The target is a bacterial acyl carrier protein, a small protein that carries growing fatty acid chains between enzymes.

Target sequence: MVFERLREIISENMGMEKEEISLETSFEDLGLDSLDLVELVMNVEDAFGIEIEEGQNFNTVKDVVDYIQERI

Starting nanobody: EVQLVESGGGLVQAGGSLRLFCAASGFTVSSYIIAWLRQAPGKRREWVALIDIDGDILYADSVKDRFTISRDNAKNTVSLQMNSLKPEDTAIYFCARLTINLGWLWGQGTQVTVSS

Predicted structure:
Amino acid sequence: MVFERLREIISENMGMEKEEISLETSFEDLGLDSLDLVELVMNVEDAFGIEIEEGQNFNTVKDVVDYIQERI
Amino acid sequence: EVQLVESGGGLVQAGGSLRLFCAASGFTVSSYIIAWLRQAPGKRREWVALIDIDGDILYADSVKDRFTISRDNAKNTVSLQMNSLKPEDTAIYFCARLTINLGWLWGQGTQVTVSS
């Protein structure tokens, strides 16, 4: 299930509890630093076997879930 | 139009050096996180080096002490000095601009080939 897998990735990447992460969670609210951003994108691509295309603008966790579901 | 253009790639022998350049158009490099990534044949992209808006720099362990990222705000460029090159450094190198919204902007890449 894409959301649960993505939630685990964010939890591990950020050191957050899974319960803090919902579909409505915004990336602005996560407080990502520069390494967090690079690693999160790369970890998501690795986990789902996808390449995130240039020019994406994901505001929430749901936006990323929807993007992934269209490509797997 | 917002663009990144990589240059400086080429063929070099192991132990050699090469300097890559990333020229930005349509935005100021000092206002964003700029990263160098690379992709070797048959492998996933990996990050190499980054410089953030505060000028803080990070390197991947595999290139630490061999590669140096720098930013030239007057020319609106970021460069990657690559020393002590190894065959495993062979890849297409991309510079990228990152945003909080997980949006990459990157160029076409520049090929670096390190022969033994």
């Amino acid at each position: 299930m894409v959301f649960e897998r993505l939630r685990e990735i964010i939890s591990e990447n950020m050191g957050m509890e899974k319960e803090e992460i919902s579909l409505e969670t915004s990336f602005e609210d996560l407080g990502l630093d520069s390494l967090d951003l690079v690693e999160l994108v790369m970890n998501v691509e690795d986990a789902f076997g996808i390449e995130i295309e240039e020019g994406q603008n994901f505001n929430t966790v749901k936006d990323v879930v929807d993007y992934i579901q269209e490509r797997i | 139009e917002v663009q990144l253009v990589e240059s400086g790639g080429g063929l070099v022998q192991a132990g050699g050096s090469l300097r890559l350049f990333c020229a930005a158009s349509g935005f100021t490099v000092s206002s964003y996180i700029i990263a160098w990534l690379r992709q070797a044949p048959g492998k996933r992209r990996e990050w190499v080096a980054l410089i953030d808006i505060d000028g803080d720099i990070l390197y991947a362990d595999s290139v630490k002490d061999r590669f140096t990222i720098s930013r030239d705000n007057a020319k609106n460029t970021v460069s990657l000095q690559m020393n002590s090159l190894k065959p495993e450094d062979t890849a297409i190198y991309f510079c990228a601009r990152l945003t909080i919204n997980l949006g990459w902007l990157w160029g076409q890449g520049t090929q670096v080939t390190v022969s033994s």

The target's site includes a helix with exposed hydrophobic residues (Leu35, Leu37, Val38, Val41, Met42), bordered by acidic Glu39, Glu45 and Asp46, and a loop running from Ile52 to Phe58. The nanobody meets it with its framework and its three binding loops, CDR1 to CDR3. Numbering is sequential along each chain and follows no antibody scheme.

All structures and binding outcomes here are computed, and none is measured. Each round mutates the incumbent, the best binder so far.

## Round 1

Q: In the binder, CDR2 Leu58 rests on target Leu35, CDR3 Leu98 meets target Leu37 and Val38, and CDR3 Gly103 has no lasting contact. What do Leu58Tyr, Leu98Phe and Gly103Tyr do?

A: Predicted binding is about the same, so the incumbent stays. Phe98 meets target Val38 and Val41, and Tyr103 reaches Gly55 and Gln56, but Tyr58 leaves Leu35. Gains and losses may cancel.

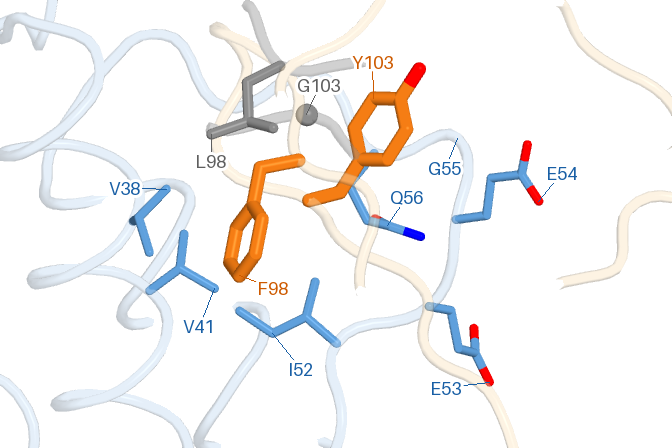
Leu98Phe and Gly103Tyr near target Val38, Val41, Gly55 and Gln56, with old side chains gray, new ones orange and target residues blue. Each close-up shows one of several predicted models, with close polar atoms joined by dashes; the text counts only contacts that most of the models share.

## Round 2

Q: CDR3 Ile100 grazes target Phe27, Glu28, Leu32 and Leu37. How does Ile100Ser fare?

A: Computed binding is essentially unchanged, and the mutation is dropped. Serine only brushes target Leu37, suggesting that isoleucine's faint contacts contribute little.

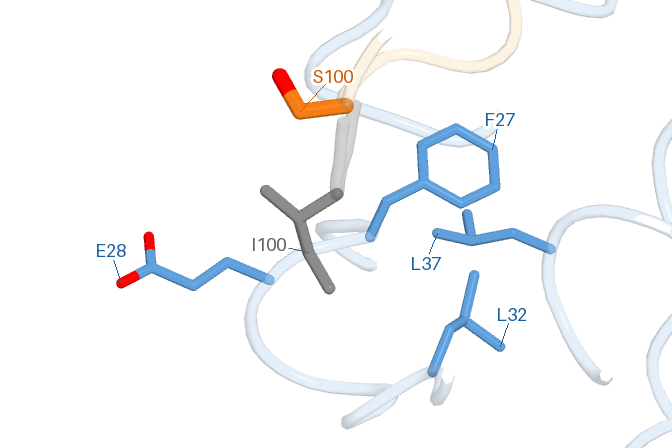
Ile100Ser beside target Phe27, Glu28, Leu32 and Leu37.

## Round 3

Q: CDR3 Trp104 lies against target Val38 and Val41, Leu98 against Leu37 and Val38, and Ile100 at the rim. What follows from Leu98Phe, Ile100Asp and Trp104Ser?

A: Computed binding goes up sharply, and all three are kept. Phe98 covers both valines, while Ser104 hydrogen-bonds to target Glu45 and, backbone to backbone, to Ile52. In the framework, Arg45 takes over Arg44's salt bridge to target Asp46, and Trp47 bonds to target Glu39. Removing tryptophan's bulk may let the binder settle better, though no mutation can be credited alone.

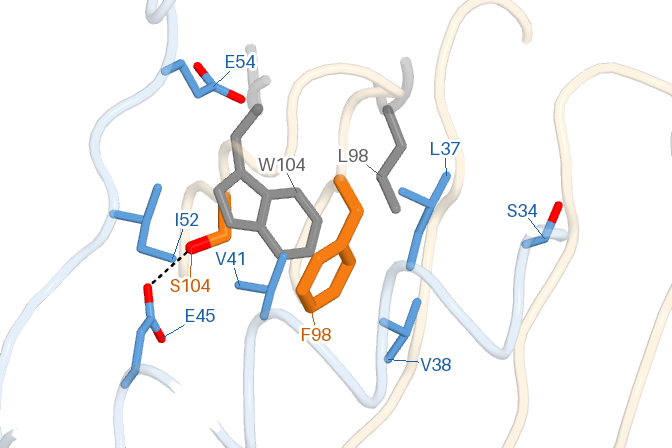
Trp104Ser and Leu98Phe with target Val38, Val41, Glu45 and Ile52.

## Round 4

Q: Binder Gly103 skims target Ile52, Glu53 and Glu54. What does Gly103Tyr do alone?

A: It is predicted to weaken binding. Tyrosine presses against all three, but binder Asn101 and Ser104 lose hydrogen bonds to the target loop's backbone. Here the ring probably nudges its neighbours out of place.

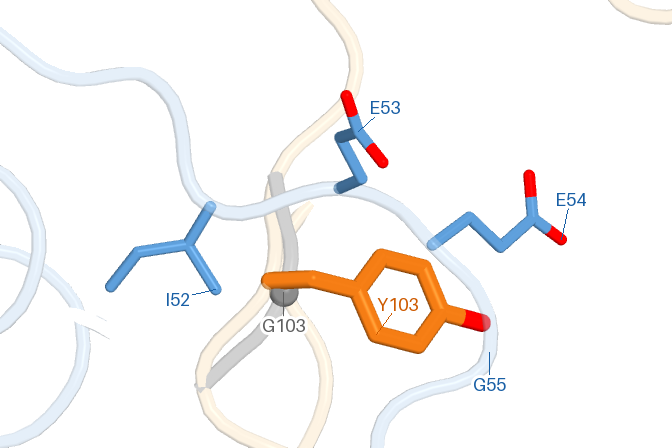
Gly103Tyr beside target Ile52 through Gly55.

## Round 5

Q: In CDR3, Phe98 covers target Val38 and Val41, Leu102 meets Phe27, Val41 and Phe58, and Leu105 grazes Glu54. How do Phe98Ser, Leu102Ile and Leu105Arg fare?

A: Predicted binding is far weaker. No reliable complex emerges, so new contacts are unknown. Stripping the hydrophobic cover from the valines is one plausible cause.

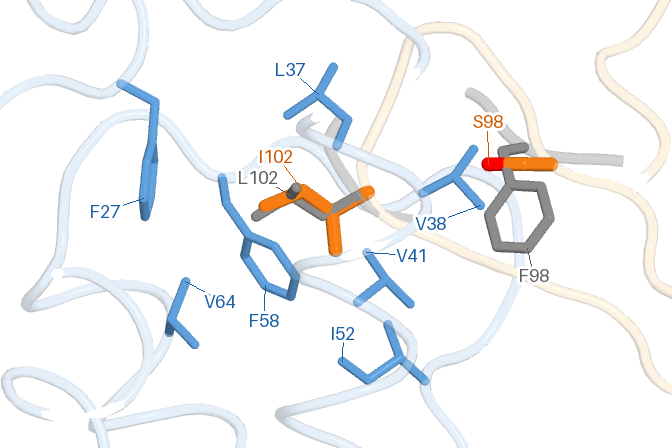
Leu102Ile and Phe98Ser with target Phe27, Val38, Val41 and Phe58.

## Round 6

Q: CDR1 Ile33 touches target Ser34, CDR2 Leu50 touches Ser34 and Leu35, and binder Phe98 covers the valines. What about Ile33His, Leu50Tyr and Phe98Ile?

A: The variant comes out far behind in the prediction and cannot be placed with confidence. Crowding near target Ser34 and loss of the binder's phenyl ring could both contribute.

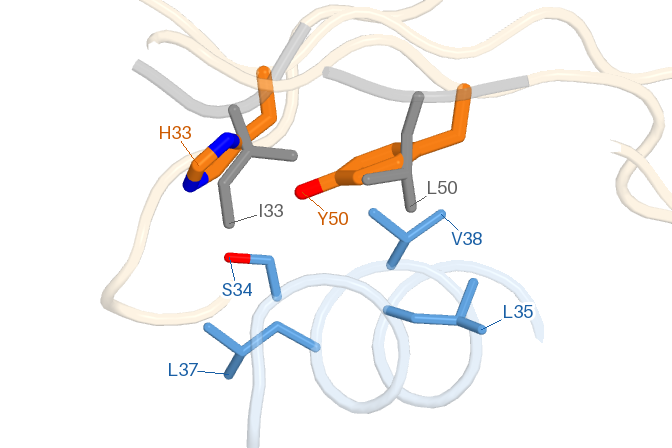
Leu50Tyr and Ile33His near target Ser34 and Leu35.

## Round 7

Q: CDR3 Asn101 hydrogen-bonds to the backbone of target Gln56. What does Asn101Asp do?

A: It is predicted to strengthen binding and joins the incumbent. Aspartate bonds to the backbone of both target Gly55 and Gln56, probably because both its side-chain oxygens can accept bonds from backbone NH groups. Framework Trp106 also reaches target Met42, although binder Ser104 loses its bond to Glu45.

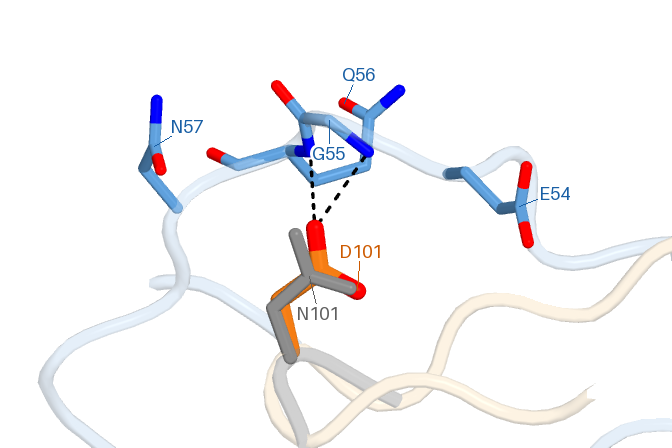
Asn101Asp beside target Gly55, Gln56 and Asn57.

## Round 8

Q: Binder Gly103 still skims target Ile52 through Glu54. How does Gly103Tyr fare with Asp101 present?

A: Computed binding goes down steeply. Tyrosine lies along target Glu54 through Gln56 and bonds to the Gln56 backbone, while binder Asp101 loses both backbone bonds. In this setting the two seem to compete for the loop.

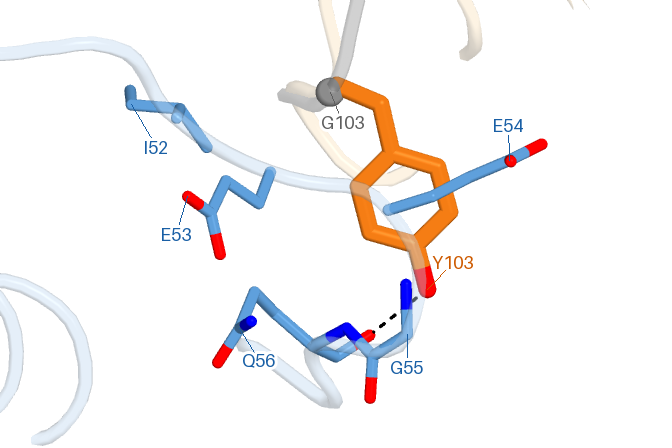
Gly103Tyr with target Glu54, Gly55 and Gln56.

## Round 9

Q: CDR2 Asp54 and Asp56 have no stable contacts, and Gly103 brushes the target loop. What do Asp54Gly, Asp56Thr and Gly103Tyr do?

A: Predicted binding is much weaker. Tyr103 meets target Glu53 and Glu54, but binder Trp47 loses target Glu39, and Phe98 loses target Leu37. Removing two negative charges apparently offers no rescue, even against this acidic target.

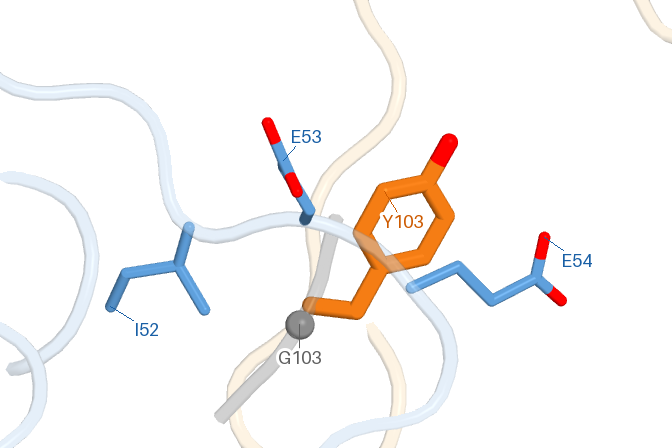
Gly103Tyr near target Ile52, Glu53 and Glu54.

## Round 10

Q: Binder Phe98 sits on target Leu37, Val38 and Val41. What is the effect of Phe98Arg?

A: Computed binding goes down heavily, with no dependable binding arrangement. Despite the target's overall negative charge, this patch is hydrophobic, and burying a charge there is probably costly.

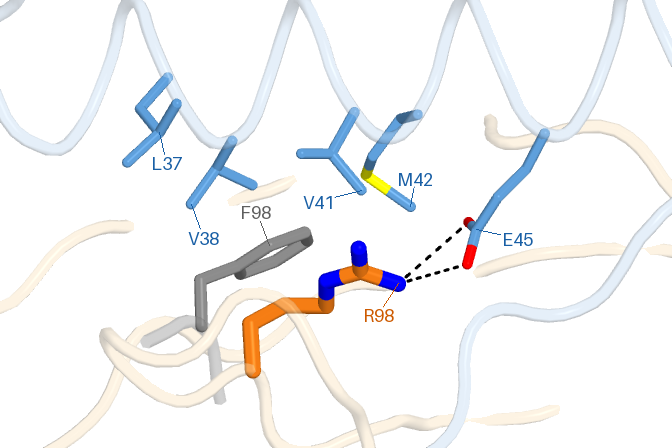
Phe98Arg with target Leu37, Val38 and Val41.

## Round 11

Q: CDR1 Ile33 rests against target Ser34. How does Ile33Trp compare?

A: It comes out far behind in the prediction. Tryptophan adds contact with target Leu37, but binder Asp52 loses its hydrogen bond to Ser34. The large ring may disturb that polar pairing.

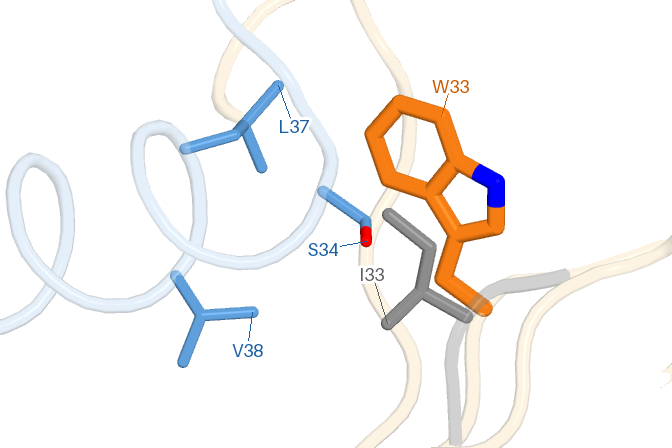
Ile33Trp beside target Ser34, Leu37 and Val38.

## Round 12

Q: Binder Asp54 has no regular partner, Leu58 touches target Leu35, and Gly103 skims the target loop. What follows from Asp54Gly, Leu58Tyr and Gly103Tyr?

A: Predicted binding is weaker. Tyr58 keeps target Leu35, and Tyr103 meets Glu53 and Glu54. Binder Asp101 loses its bond to target Gln56, which may outweigh the added packing.

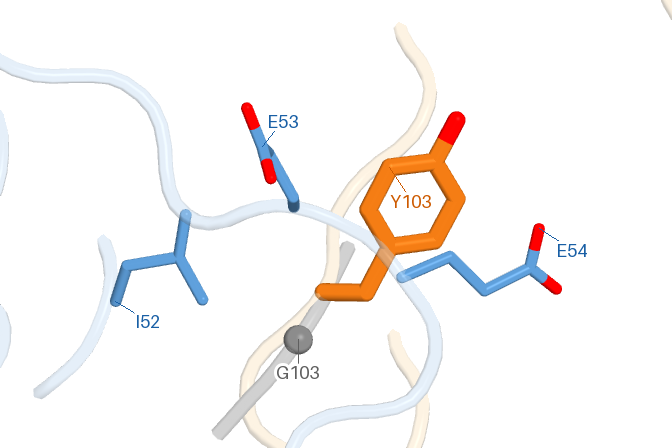
Gly103Tyr alongside target Ile52, Glu53 and Glu54.

## Round 13

Q: CDR2 Ile53 makes no lasting contact, while Leu58 and Gly103 sit as before. What do Ile53Ala, Leu58Tyr and Gly103Tyr do?

A: Computed binding goes up, making this the incumbent. The tyrosines touch the same residues as in round 12, and binder Leu102 gains target Ile52. Since that round shares both tyrosines, the difference lies in trimming binder Ile53, retaining Asp54, or both. Neither position steadily touches the target, so the effect is presumably indirect.

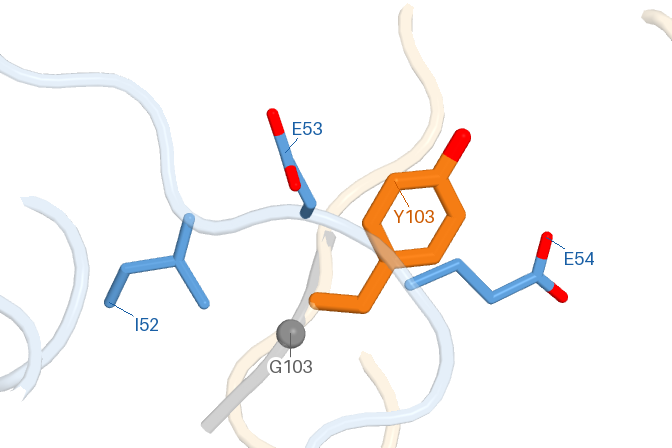
Gly103Tyr and the target's Ile52, Glu53 and Glu54.

## Round 14

Q: Binder Leu50 contacts target Leu35 and Val38, Asp100 grazes target Leu37, and Tyr103 lies on Glu53 and Glu54. How do Leu50Tyr, Asp100Glu and Tyr103Trp fare?

A: They are predicted to weaken binding greatly, leaving no trustworthy model of the complex. Round 6 also includes Leu50Tyr, so tyrosine may be too bulky there, but neither round isolates it.

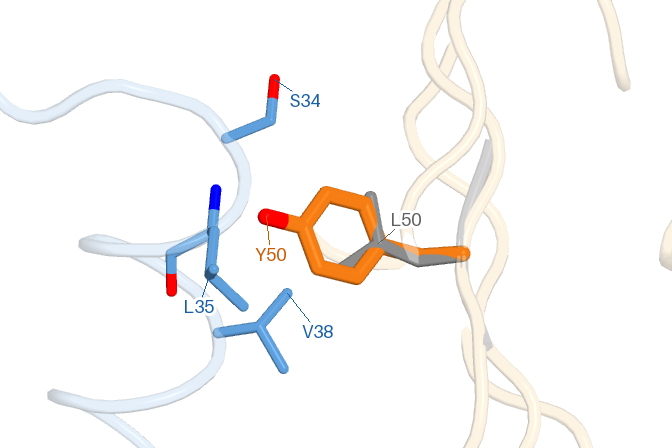
Leu50Tyr, overlaid on the incumbent's pose, near target Ser34, Leu35 and Val38.

## Round 15

Q: Binder Asp52 hydrogen-bonds to target Ser34, Tyr58 touches Leu35, and Asp101 bonds to the Gly55 backbone. What about Asp52Gln, Tyr58Ile and Asp101Gln?

A: Predicted binding is far weaker. Gln52 preserves its bond, but Ile58 leaves target Leu35, and Gln101 merely brushes target Phe58. The lost packing and backbone bond are likely causes.

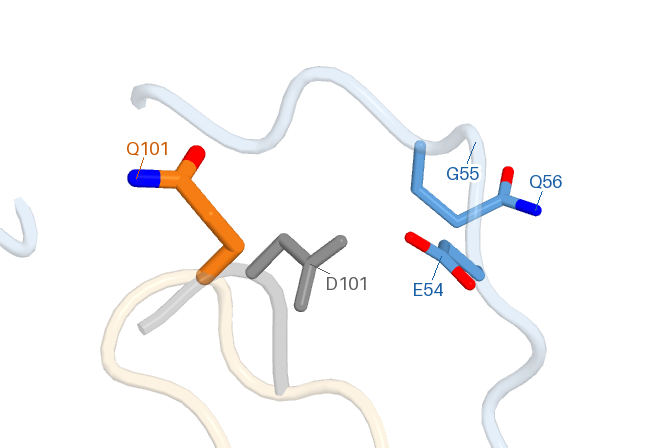
Asp101Gln beside target Glu54, Gly55 and Gln56.

## Round 16

Q: Binder Ile33 touches target Ser34; in CDR3, Arg97 grazes target Glu54, and Ser104 grazes Val41 and Glu45. What do Ile33Phe, Arg97Thr and Ser104Asp do?

A: Computed binding goes down sharply. The binder shifts: Phe33 reaches target Leu37 and Val38, and Asp104 makes a backbone bond with Gly55. Thr97 has no stable contact, and framework Arg45 loses target Met42 and Asp46. Added bulk and a more negative CDR3 may force the move.

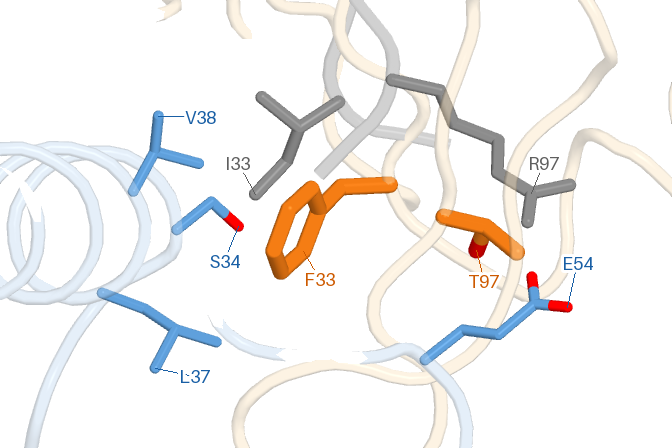
Ile33Phe and Arg97Thr with target Ser34, Leu37, Val38 and Glu54.

## Round 17

Q: Binder Asp101 bonds to target Gly55, Leu102 nestles among target Val41, Ile52 and Phe58, and Tyr103 lies on Glu53 and Glu54. How do Asp101Tyr, Leu102Asn and Tyr103His compare?

A: The variant comes out far behind in the prediction. His103 bonds to the target loop's backbone, but Tyr101 loses its hold, and Asn102 keeps only target Phe58. Polar asparagine probably suits this hydrophobic pocket poorly, though its share is uncertain.

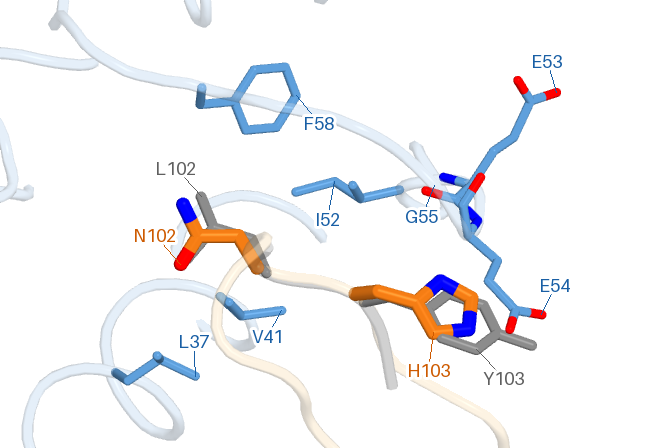
Leu102Asn and Tyr103His with target Val41, Ile52, Glu53, Glu54 and Phe58.

## Round 18

Q: CDR2 Leu50 lies against target Leu35 and Val38. What does Leu50Pro do?

A: Predicted binding is much weaker. Proline scarcely reaches Leu35, binder Arg45 and Trp106 lose target Met42, and Asp101 loses its bond to Gly55. Such distant losses suggest that proline distorts the backbone as well as removing packing.

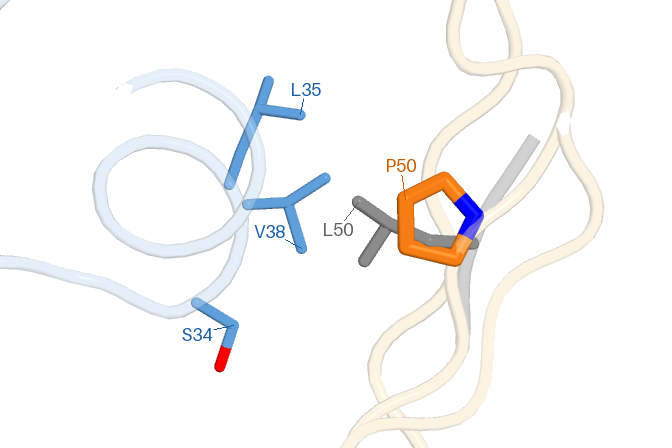
Leu50Pro near target Ser34, Leu35 and Val38.

## Round 19

Q: CDR1 Ser31 has no stable contact, CDR3 Thr99 grazes target Leu37, and Tyr103 rests on Glu53 and Glu54. What follows from Ser31Asp, Thr99Val and Tyr103Gly?

A: Computed binding goes down, and the incumbent stays. Asp31 finds no partner, Val99 meets target Glu54, and Gly103 only skims the loop. Losing the tyrosine's packing may matter in this setting, as may binder Arg45 leaving target Met42.

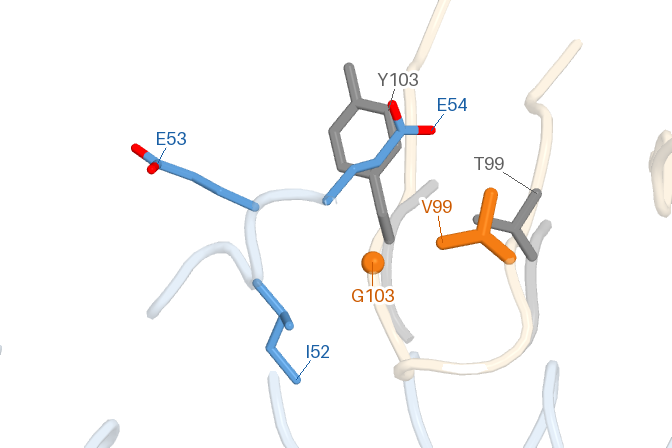
Tyr103Gly and Thr99Val beside target Ile52, Glu53 and Glu54.

## The overall best

The round 13 design comes out far ahead of the starting nanobody in the prediction. It carries Ile53Ala, Leu58Tyr, Leu98Phe, Ile100Asp, Asn101Asp, Gly103Tyr and Trp104Ser.

Final sequence: EVQLVESGGGLVQAGGSLRLFCAASGFTVSSYIIAWLRQAPGKRREWVALIDADGDIYYADSVKDRFTISRDNAKNTVSLQMNSLKPEDTAIYFCARFTDDLYSLWGQGTQVTVSS

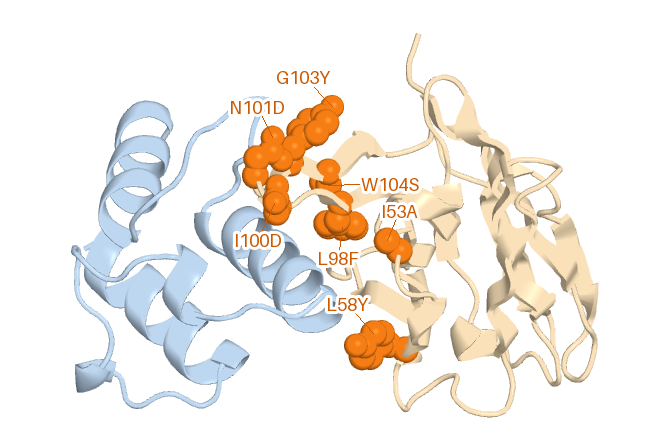
The final complex, with the target pale blue, the binder pale orange and side chains that differ from the start as orange spheres.

## What this target wants

The predictions favor a hydrophobic centre: binder Phe98 over target Val38 and Val41, binder Leu102 among target Val41, Ile52 and Phe58, and binder Leu50 on target Leu35 and Val38. The binder's Trp47 and Tyr58 also cover Leu35, while its Leu37 and Trp106 cover Met42.

Around this, they favor well-placed polar groups: binder Asp101 at the target loop's backbone, Asp52 at target Ser34, and Arg45 at target Glu45 and Asp46. Binder position 100 tolerates polar residues, and a small serine at 104 works alongside Phe98. Tyr103 depends on context, weakening predicted binding alone but coming out ahead together with Ala53 and Tyr58.

The predictions argue against arginine at binder position 98, proline at 50 and large rings at 33. Less certainly, because other mutations accompany them, they also disfavor tyrosine at 50, larger side chains at 101 and a polar residue at 102.